The target is phosphoribosylglycinamide formyltransferase from Actinomycetes.

Target sequence: MAARVLGWGDDDVATARDRLGAVVAQLPDTSAEIDEYGNTGFFTRGSRFAWILPDHHADGLLALWCKADRHEQQATVARDPERYFVAPYLGRFGWIGAHLDAAHNPDWDALAELVEEAWRRSASKAAIASFDATR

Starting nanobody: EVQLVESGGGLVQAGGSLRLSCAASGSISSIIVMGWYRQAPGKQRVVVASIFSDGLTKYSNSVKGRFTISRDNAKNTVYLQMNSLKPEDTAVYYCWLYDSSYQFYWGQGTQVTVSS

Structure prediction before any mutation:
Amino acid sequence: MAARVLGWGDDDVATARDRLGAVVAQLPDTSAEIDEYGNTGFFTRGSRFAWILPDHHADGLLALWCKADRHEQQATVARDPERYFVAPYLGRFGWIGAHLDAAHNPDWDALAELVEEAWRRSASKAAIASFDATR
Amino acid sequence: EVQLVESGGGLVQAGGSLRLSCAASGSISSIIVMGWYRQAPGKQRVVVASIFSDGLTKYSNSVKGRFTISRDNAKNTVYLQMNSLKPEDTAVYYCWLYDSSYQFYWGQGTQVTVSS
Repeated sequence: MAARVLGWGDDDVATARDRLGAVVAQLPDTSAEIDEYGNTGFFTRGSRFAWILPDHHADGLLALWCKADRHEQQATVARDPERYFVAPYLGRFGWIGAHLDAAHNPDWDALAELVEEAWRRSASKAAIASFDATR
Repeated sequence: EVQLVESGGGLVQAGGSLRLSCAASGSISSIIVMGWYRQAPGKQRVVVASIFSDGLTKYSNSVKGRFTISRDNAKNTVYLQMNSLKPEDTAVYYCWLYDSSYQFYWGQGTQVTVSS
């Protein structure tokens, strides 16, 4: 019986954490935390607005789940079903899943925009106004 | 555990310059991005300038052309050269970093006051 083979490894996880964590670090009132299962949570005001999920529940994926709404979710997935999917469990609340492994050729600029938009859905009005004033 | 120590803050006249320094020490993993936030009284802490491990720099629009971020990799030290200072730049300036432990680290802050 062959060992379980994933299409990605530790270097893919590190790349995702490096790139997406650096995006979050630019956003006011945020934090990052790796849980006991190796998932990276991104938080504002105590709310998780995005996750990096390596092999979550043995699904074989390296994924980002990020907060959005149902219309943006459906449009995003329809435009690029190779890269995006309806996030499990949270999909009825509009969360978007995105593949982060190199084989899916992630669009890191598009992912940065999704992460920022996810933050906006959870951030305070004051934090959003302050961030927008720096642009 | 990472410790960040800022220095170089103070009082300066409008139009003047200051150079902030931030030395990172302790159990530092590979640094992904370092930089400066600032917090004016009664306002949120917001990013001012960032420098990435590959040397890429980013600036808020309010400081572009006036502030320059730089890094001394050998010393794990980041600098903020602040020129053409305005009263609006008055704030506590915080050094921060994100390293391969994937946590955000903050300094205690240094006060910059720009008088008219």

Every structure and binding outcome here is computed, and nothing has been measured.

The first mutant is I32P, in CDR1, where the isoleucine rests against target D18. When proline is introduced, the predicted complex is far weaker, and no reliable pose emerges. Proline restricts the backbone and removes an amide hydrogen, so it may distort the loop as well as give up the isoleucine's packing.

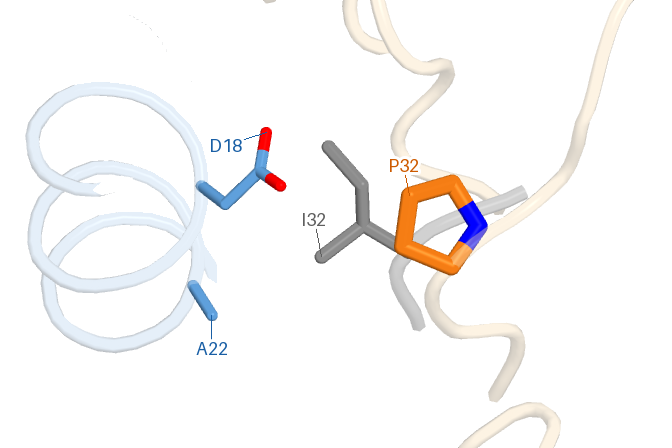
I32P overlaid on the earlier pose near target D18 and A22, with the old side chain gray, the new one orange and target residues blue. Only one of the repeated predictions is pictured each time, with dashes for its possible hydrogen bonds; the text counts only contacts that most of the models share.

Next, V33I in CDR1 comes with K58N in CDR2. The valine touches target A22, while the lysine has no steady partner. Given both mutations, the nanobody is predicted to bind better, and this becomes the current lead. I33 reaches target A22 and Q26, and N58 grazes Q26. Nearby, binder F52 now meets A22, and binder Y37 gains packing against Q26 and a hydrogen bond to the target's L27 backbone. The extra methyl group may fill out this patch, though either mutation could be responsible.

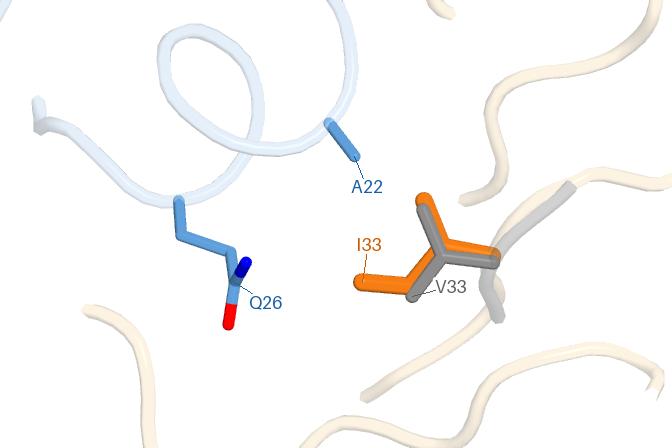
V33I beside target A22 and Q26.

Y102K replaces a CDR3 tyrosine that lies against target R17, D18 and I34 and hydrogen-bonds to D18. It appears to impair predicted binding severely, leaving the placement uncertain. Lysine could in principle pair with D18, but it lacks the ring's broad surface and brings positive charge close to R17.

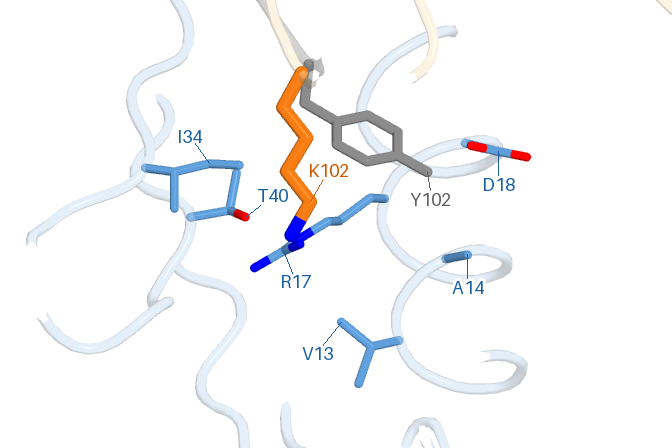
Y102K overlaid on the earlier pose, near target R17, D18 and I34.

Y98W and F104H change CDR3 together. Y98 covers target G21 and A22 and hydrogen-bonds to the R17 backbone, while F104 spans target V24, A25, T30, S31 and A32. Against the current lead, the pair is computed to be much weaker, with no dependable pose. Losing the tyrosine hydroxyl could be to blame, as could putting a polar ring on a largely nonpolar patch.

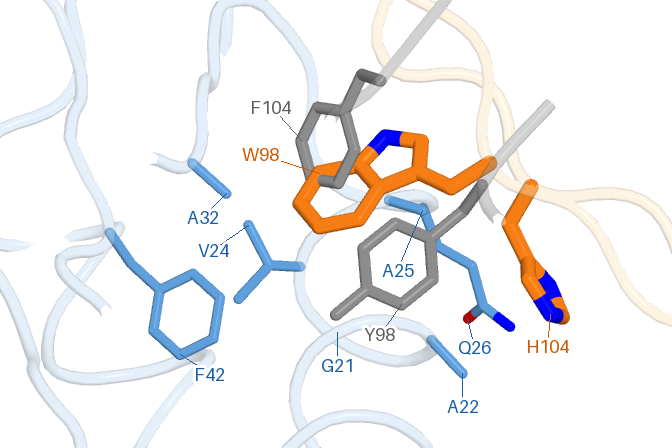
Y98W and F104H near target G21, A22, V24, A25 and A32.

S101I alters a CDR3 serine that only brushes target I34. The model returns greatly impaired binding. The isoleucine finds no lasting contact, and binder F104 slips off target V24 and T30. A branched side chain may shift the loop, but these small changes hardly explain so large a drop.

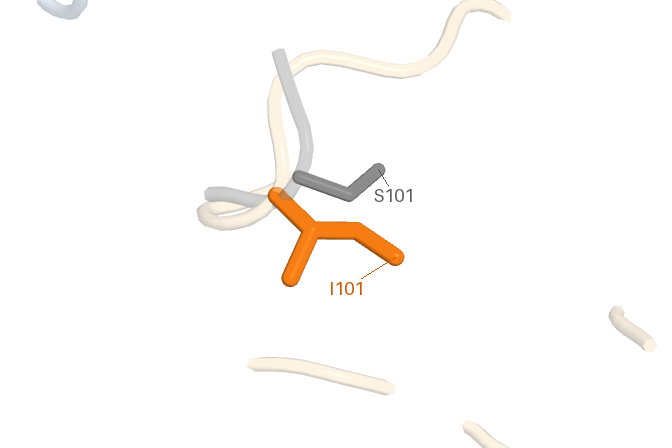
S101I, with no target residue close enough to draw.

I32V and I33K change neighbouring CDR1 isoleucines, the first touching target D18 and the second A22 and Q26. In prediction, this mutant falls far short of the current lead and has no well-defined pose. Burying a lysine's charge is probably costly, although the smaller valine may contribute.

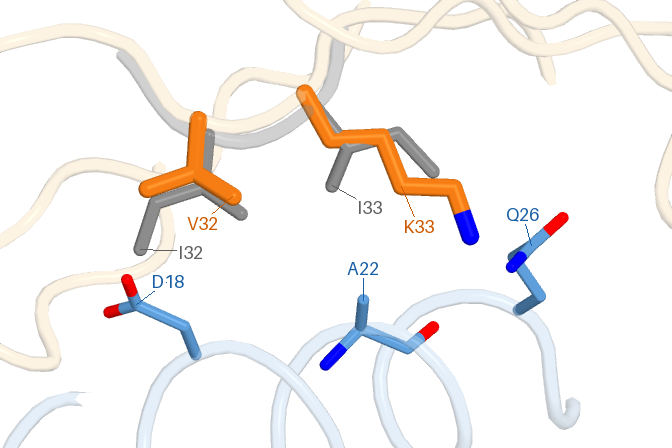
I32V and I33K overlaid on the earlier pose, with target D18, A22 and Q26.

F104Y adds a hydroxyl to the CDR3 ring lying across target V24, A25 and T30 through A32. With it in place, the modelled complex is much weaker. The tyrosine hydrogen-bonds to the backbone of target G21 and A25 and keeps all the packing except that on T30. The new bonds may not repay the cost of stripping water from the hydroxyl.

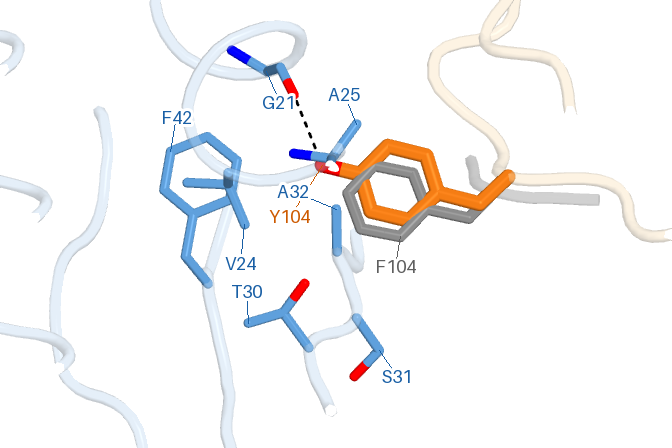
F104Y among target G21, V24, A25, T30, S31 and A32.

F52L and Y98S remove two rings that touch target A22, one in CDR2 and one in CDR3, where Y98 also engages target R17 and G21. With these mutations, the nanobody is expected to bind far worse. It cannot be placed reliably, plausibly because the smaller side chains leave the target helix poorly covered, but their effects cannot be separated.

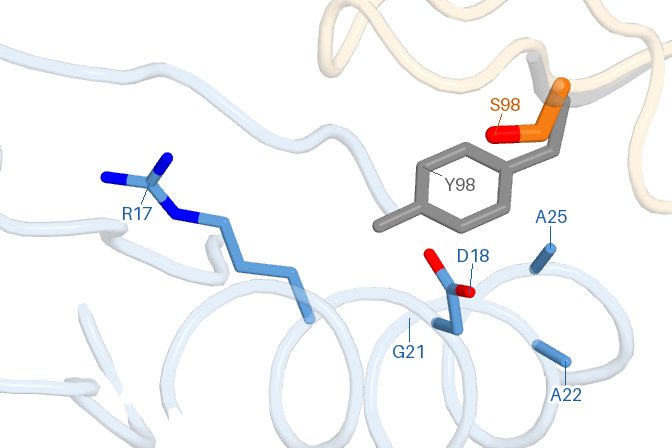
Y98S overlaid on the earlier pose, near target R17, G21 and A22.

S50Y replaces a CDR2 serine hydrogen-bonded to target Q26, and Y102D replaces the ring on target R17, D18 and I34. Together they appear to damage predicted binding badly, and no convincing complex forms. The tyrosine may crowd Q26, and the aspartate may repel D18.

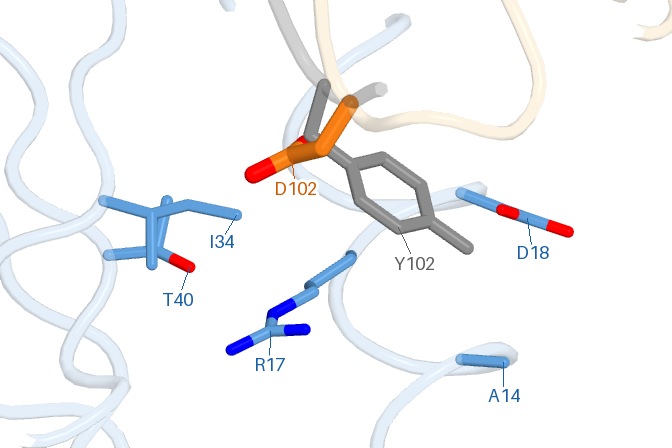
Y102D overlaid on the earlier pose, near target R17, D18 and I34.

S30R changes a CDR1 serine that has no consistent contact with the target. Compared with the current lead, it is predicted to be stronger, so it joins V33I and K58N in the current lead. The arginine forms a salt bridge with target D18. Its length probably lets it reach the carboxylate from the rim of the interface without displacing binder I32 or Y102.

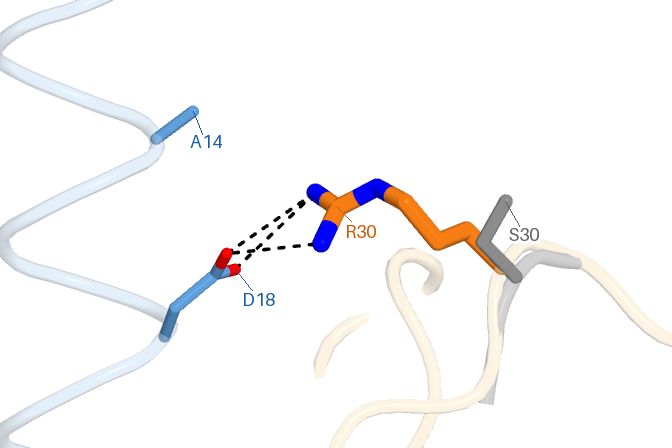
S30R with target A14 and D18.

S50I puts a nonpolar side chain in place of the serine that hydrogen-bonds to target Q26. Computed binding is sharply impaired. The isoleucine touches Q26 but cannot keep the bond. Binder I33 and W96 both lose Q26, and binder Y37 loses its bond to the target's L27 backbone, suggesting that a small polar residue here helps organize the whole cluster.

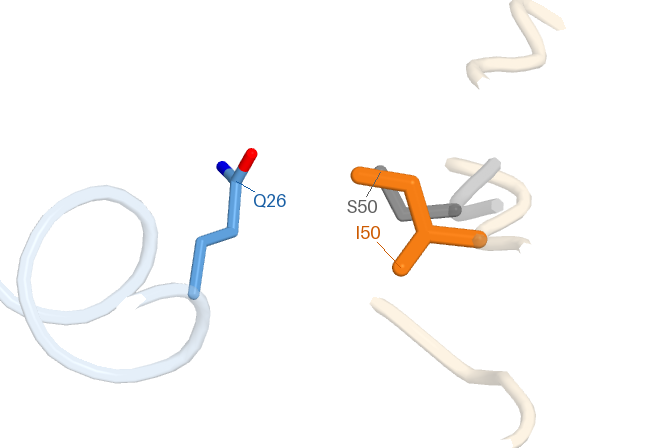
S50I beside target Q26.

I33G and S50G strip away the isoleucine on target A22 and Q26 and the serine bonded to Q26. The nanobody bearing both does far worse than the current lead in the model. Neither glycine holds a contact. Binder F52 picks up Q26, but binder W96 loses it, Y37 loses its bond to target L27, and framework Q44 leaves target A127. The two mutations probably leave Q26 poorly supported.

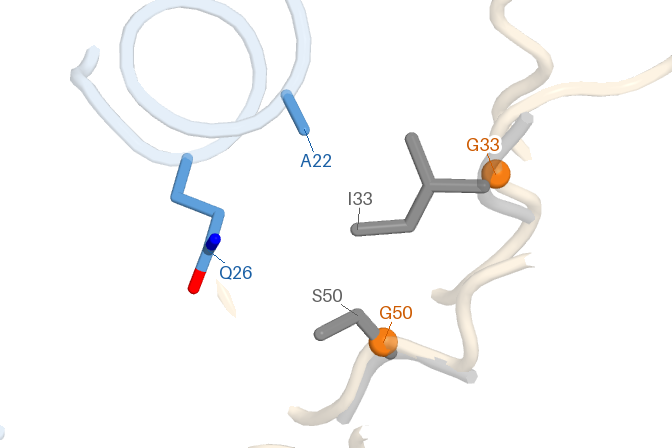
I33G and S50G with target A22 and Q26.

Y102D and F104M replace two CDR3 rings, the first on target R17, D18 and I34 and the second on the patch around V24 and A25. Once both are introduced, the predicted complex is far weaker and its geometry uncertain. Lost aromatic packing and an acid beside target D18 are both plausible causes.

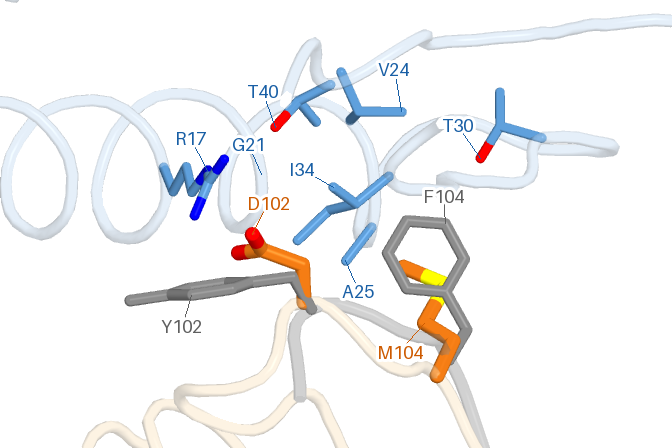
Y102D and F104M overlaid on the earlier pose, near target R17, V24, A25 and I34.

F104I alone changes the ring covering target V24, A25, T30, S31 and A32. Given this mutation, the nanobody is expected to bind about as well as before, and the current lead keeps its phenylalanine. The isoleucine touches only A25 and S31. Binder Y98 trades target A22 for A25, and binder Y37 gains a hydrogen bond to the Q26 backbone. A ring is apparently dispensable here, perhaps because the side chain stays nonpolar and its neighbours adjust.

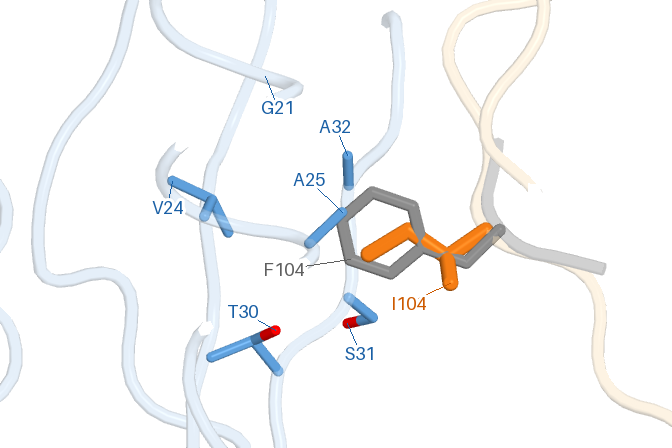
F104I among target V24, A25, T30, S31 and A32.

I32K puts a positive charge where the CDR1 isoleucine leans on target D18. It appears to weaken modelled binding greatly, and no trustworthy pose results. A nearby acid does not guarantee a useful salt bridge, and this position may need isoleucine's shape to support the loop.

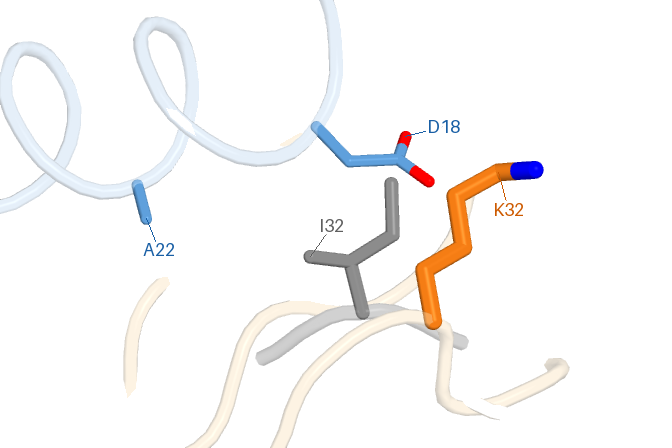
I32K near target D18 and A22.

Y98N shortens the CDR3 residue that covers target G21 and A22 and bonds to the R17 backbone. Set against the current lead, it is predicted to be far weaker, with no settled placement. Glycine leaves a flat spot on a helix that suits a ring, and asparagine is probably too short to cover it and reach R17.

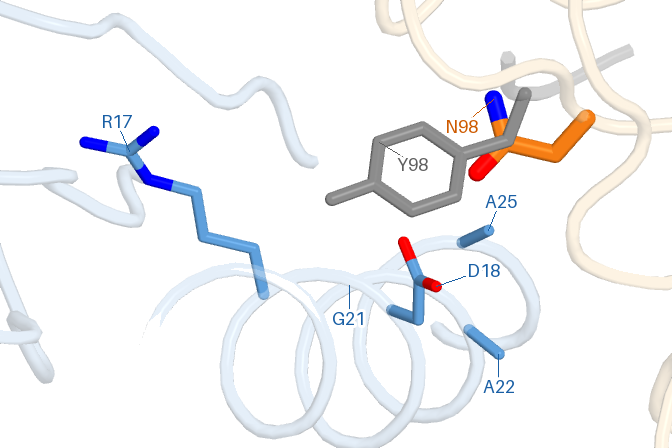
Y98N near target R17, D18, G21, A22 and A25.

Y102S shrinks the residue on target R17, D18 and I34, while F104W enlarges the one over V24, A25 and T30 through A32. This mutant underperforms the current lead by a wide computed margin and has no clear pose. Serine likely leaves a gap and tryptophan may be too bulky, but neither is tested alone.

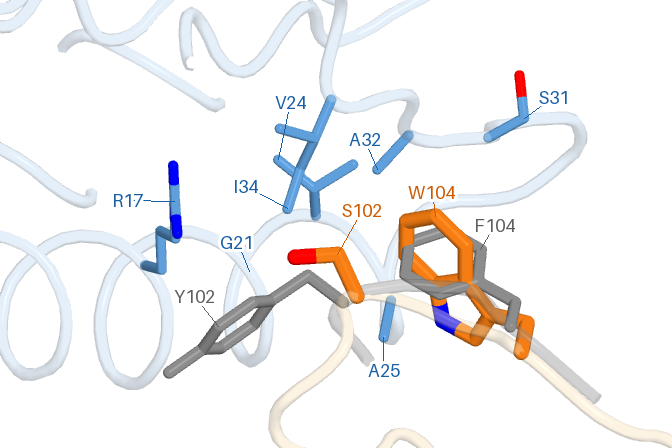
Y102S and F104W near target R17, V24, A25, A32 and I34.

N58Y is paired with F104L. In the current lead, N58 in CDR2 hydrogen-bonds to target Q26, and F104 covers the patch around target V24 and A25. The model gives much poorer binding. The tyrosine only skims target Q26 and T134, the leucine keeps just A25 and S31, and binder Y98 loses target A22. Since leucine touches the same residues as the tolerated isoleucine, suspicion falls on the lost Q26 bond, though leucine's different shape could also matter.

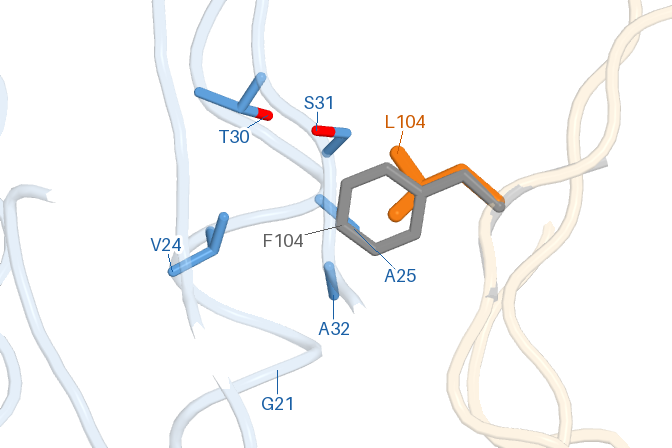
F104L among target V24, A25, T30, S31 and A32.

The best design carries S30R, V33I and K58N. It has a confidently modelled interface and is predicted to bind far better than the starting nanobody.

Final sequence: EVQLVESGGGLVQAGGSLRLSCAASGSISRIIIMGWYRQAPGKQRVVVASIFSDGLTNYSNSVKGRFTISRDNAKNTVYLQMNSLKPEDTAVYYCWLYDSSYQFYWGQGTQVTVSS

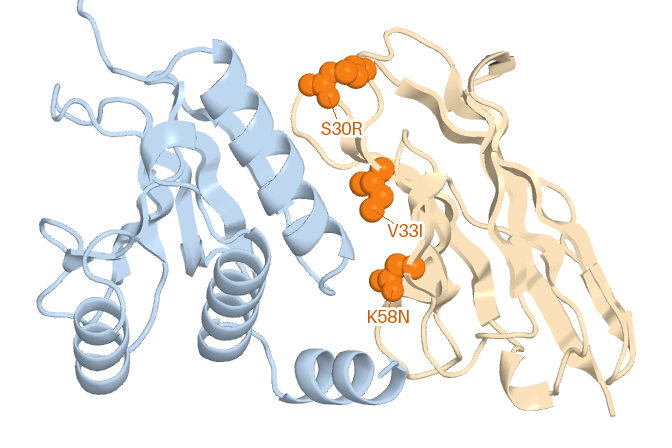
The final complex, with the target pale blue, the binder pale orange and side chains that differ from the start as orange spheres.

The predictions favor a binder that covers the target helix from R17 to Q26. Around target R17, D18 and G21, they favor tyrosines at binder positions 98 and 102, each supplying a ring and a hydrogen bond, along with isoleucine at 32 and an arginine reaching in from 30. Around target A22 and Q26, they favor packing from binder I33, Y37, F52 and W96, with small hydrogen-bonding partners at 50 and 58. Binder position 104 suits a nonpolar phenylalanine or isoleucine. Framework Q44, V46, S60 and N61 contact the target's C-terminal stretch, but their preferences are untested.

The changes to avoid, on these predictions, are replacing either of those CDR3 tyrosines, putting proline or lysine at 32, putting isoleucine at 50 or 101, and adding a hydroxyl to the ring at 104. Both predicted gains seem to come from adding contacts while keeping the existing ones intact.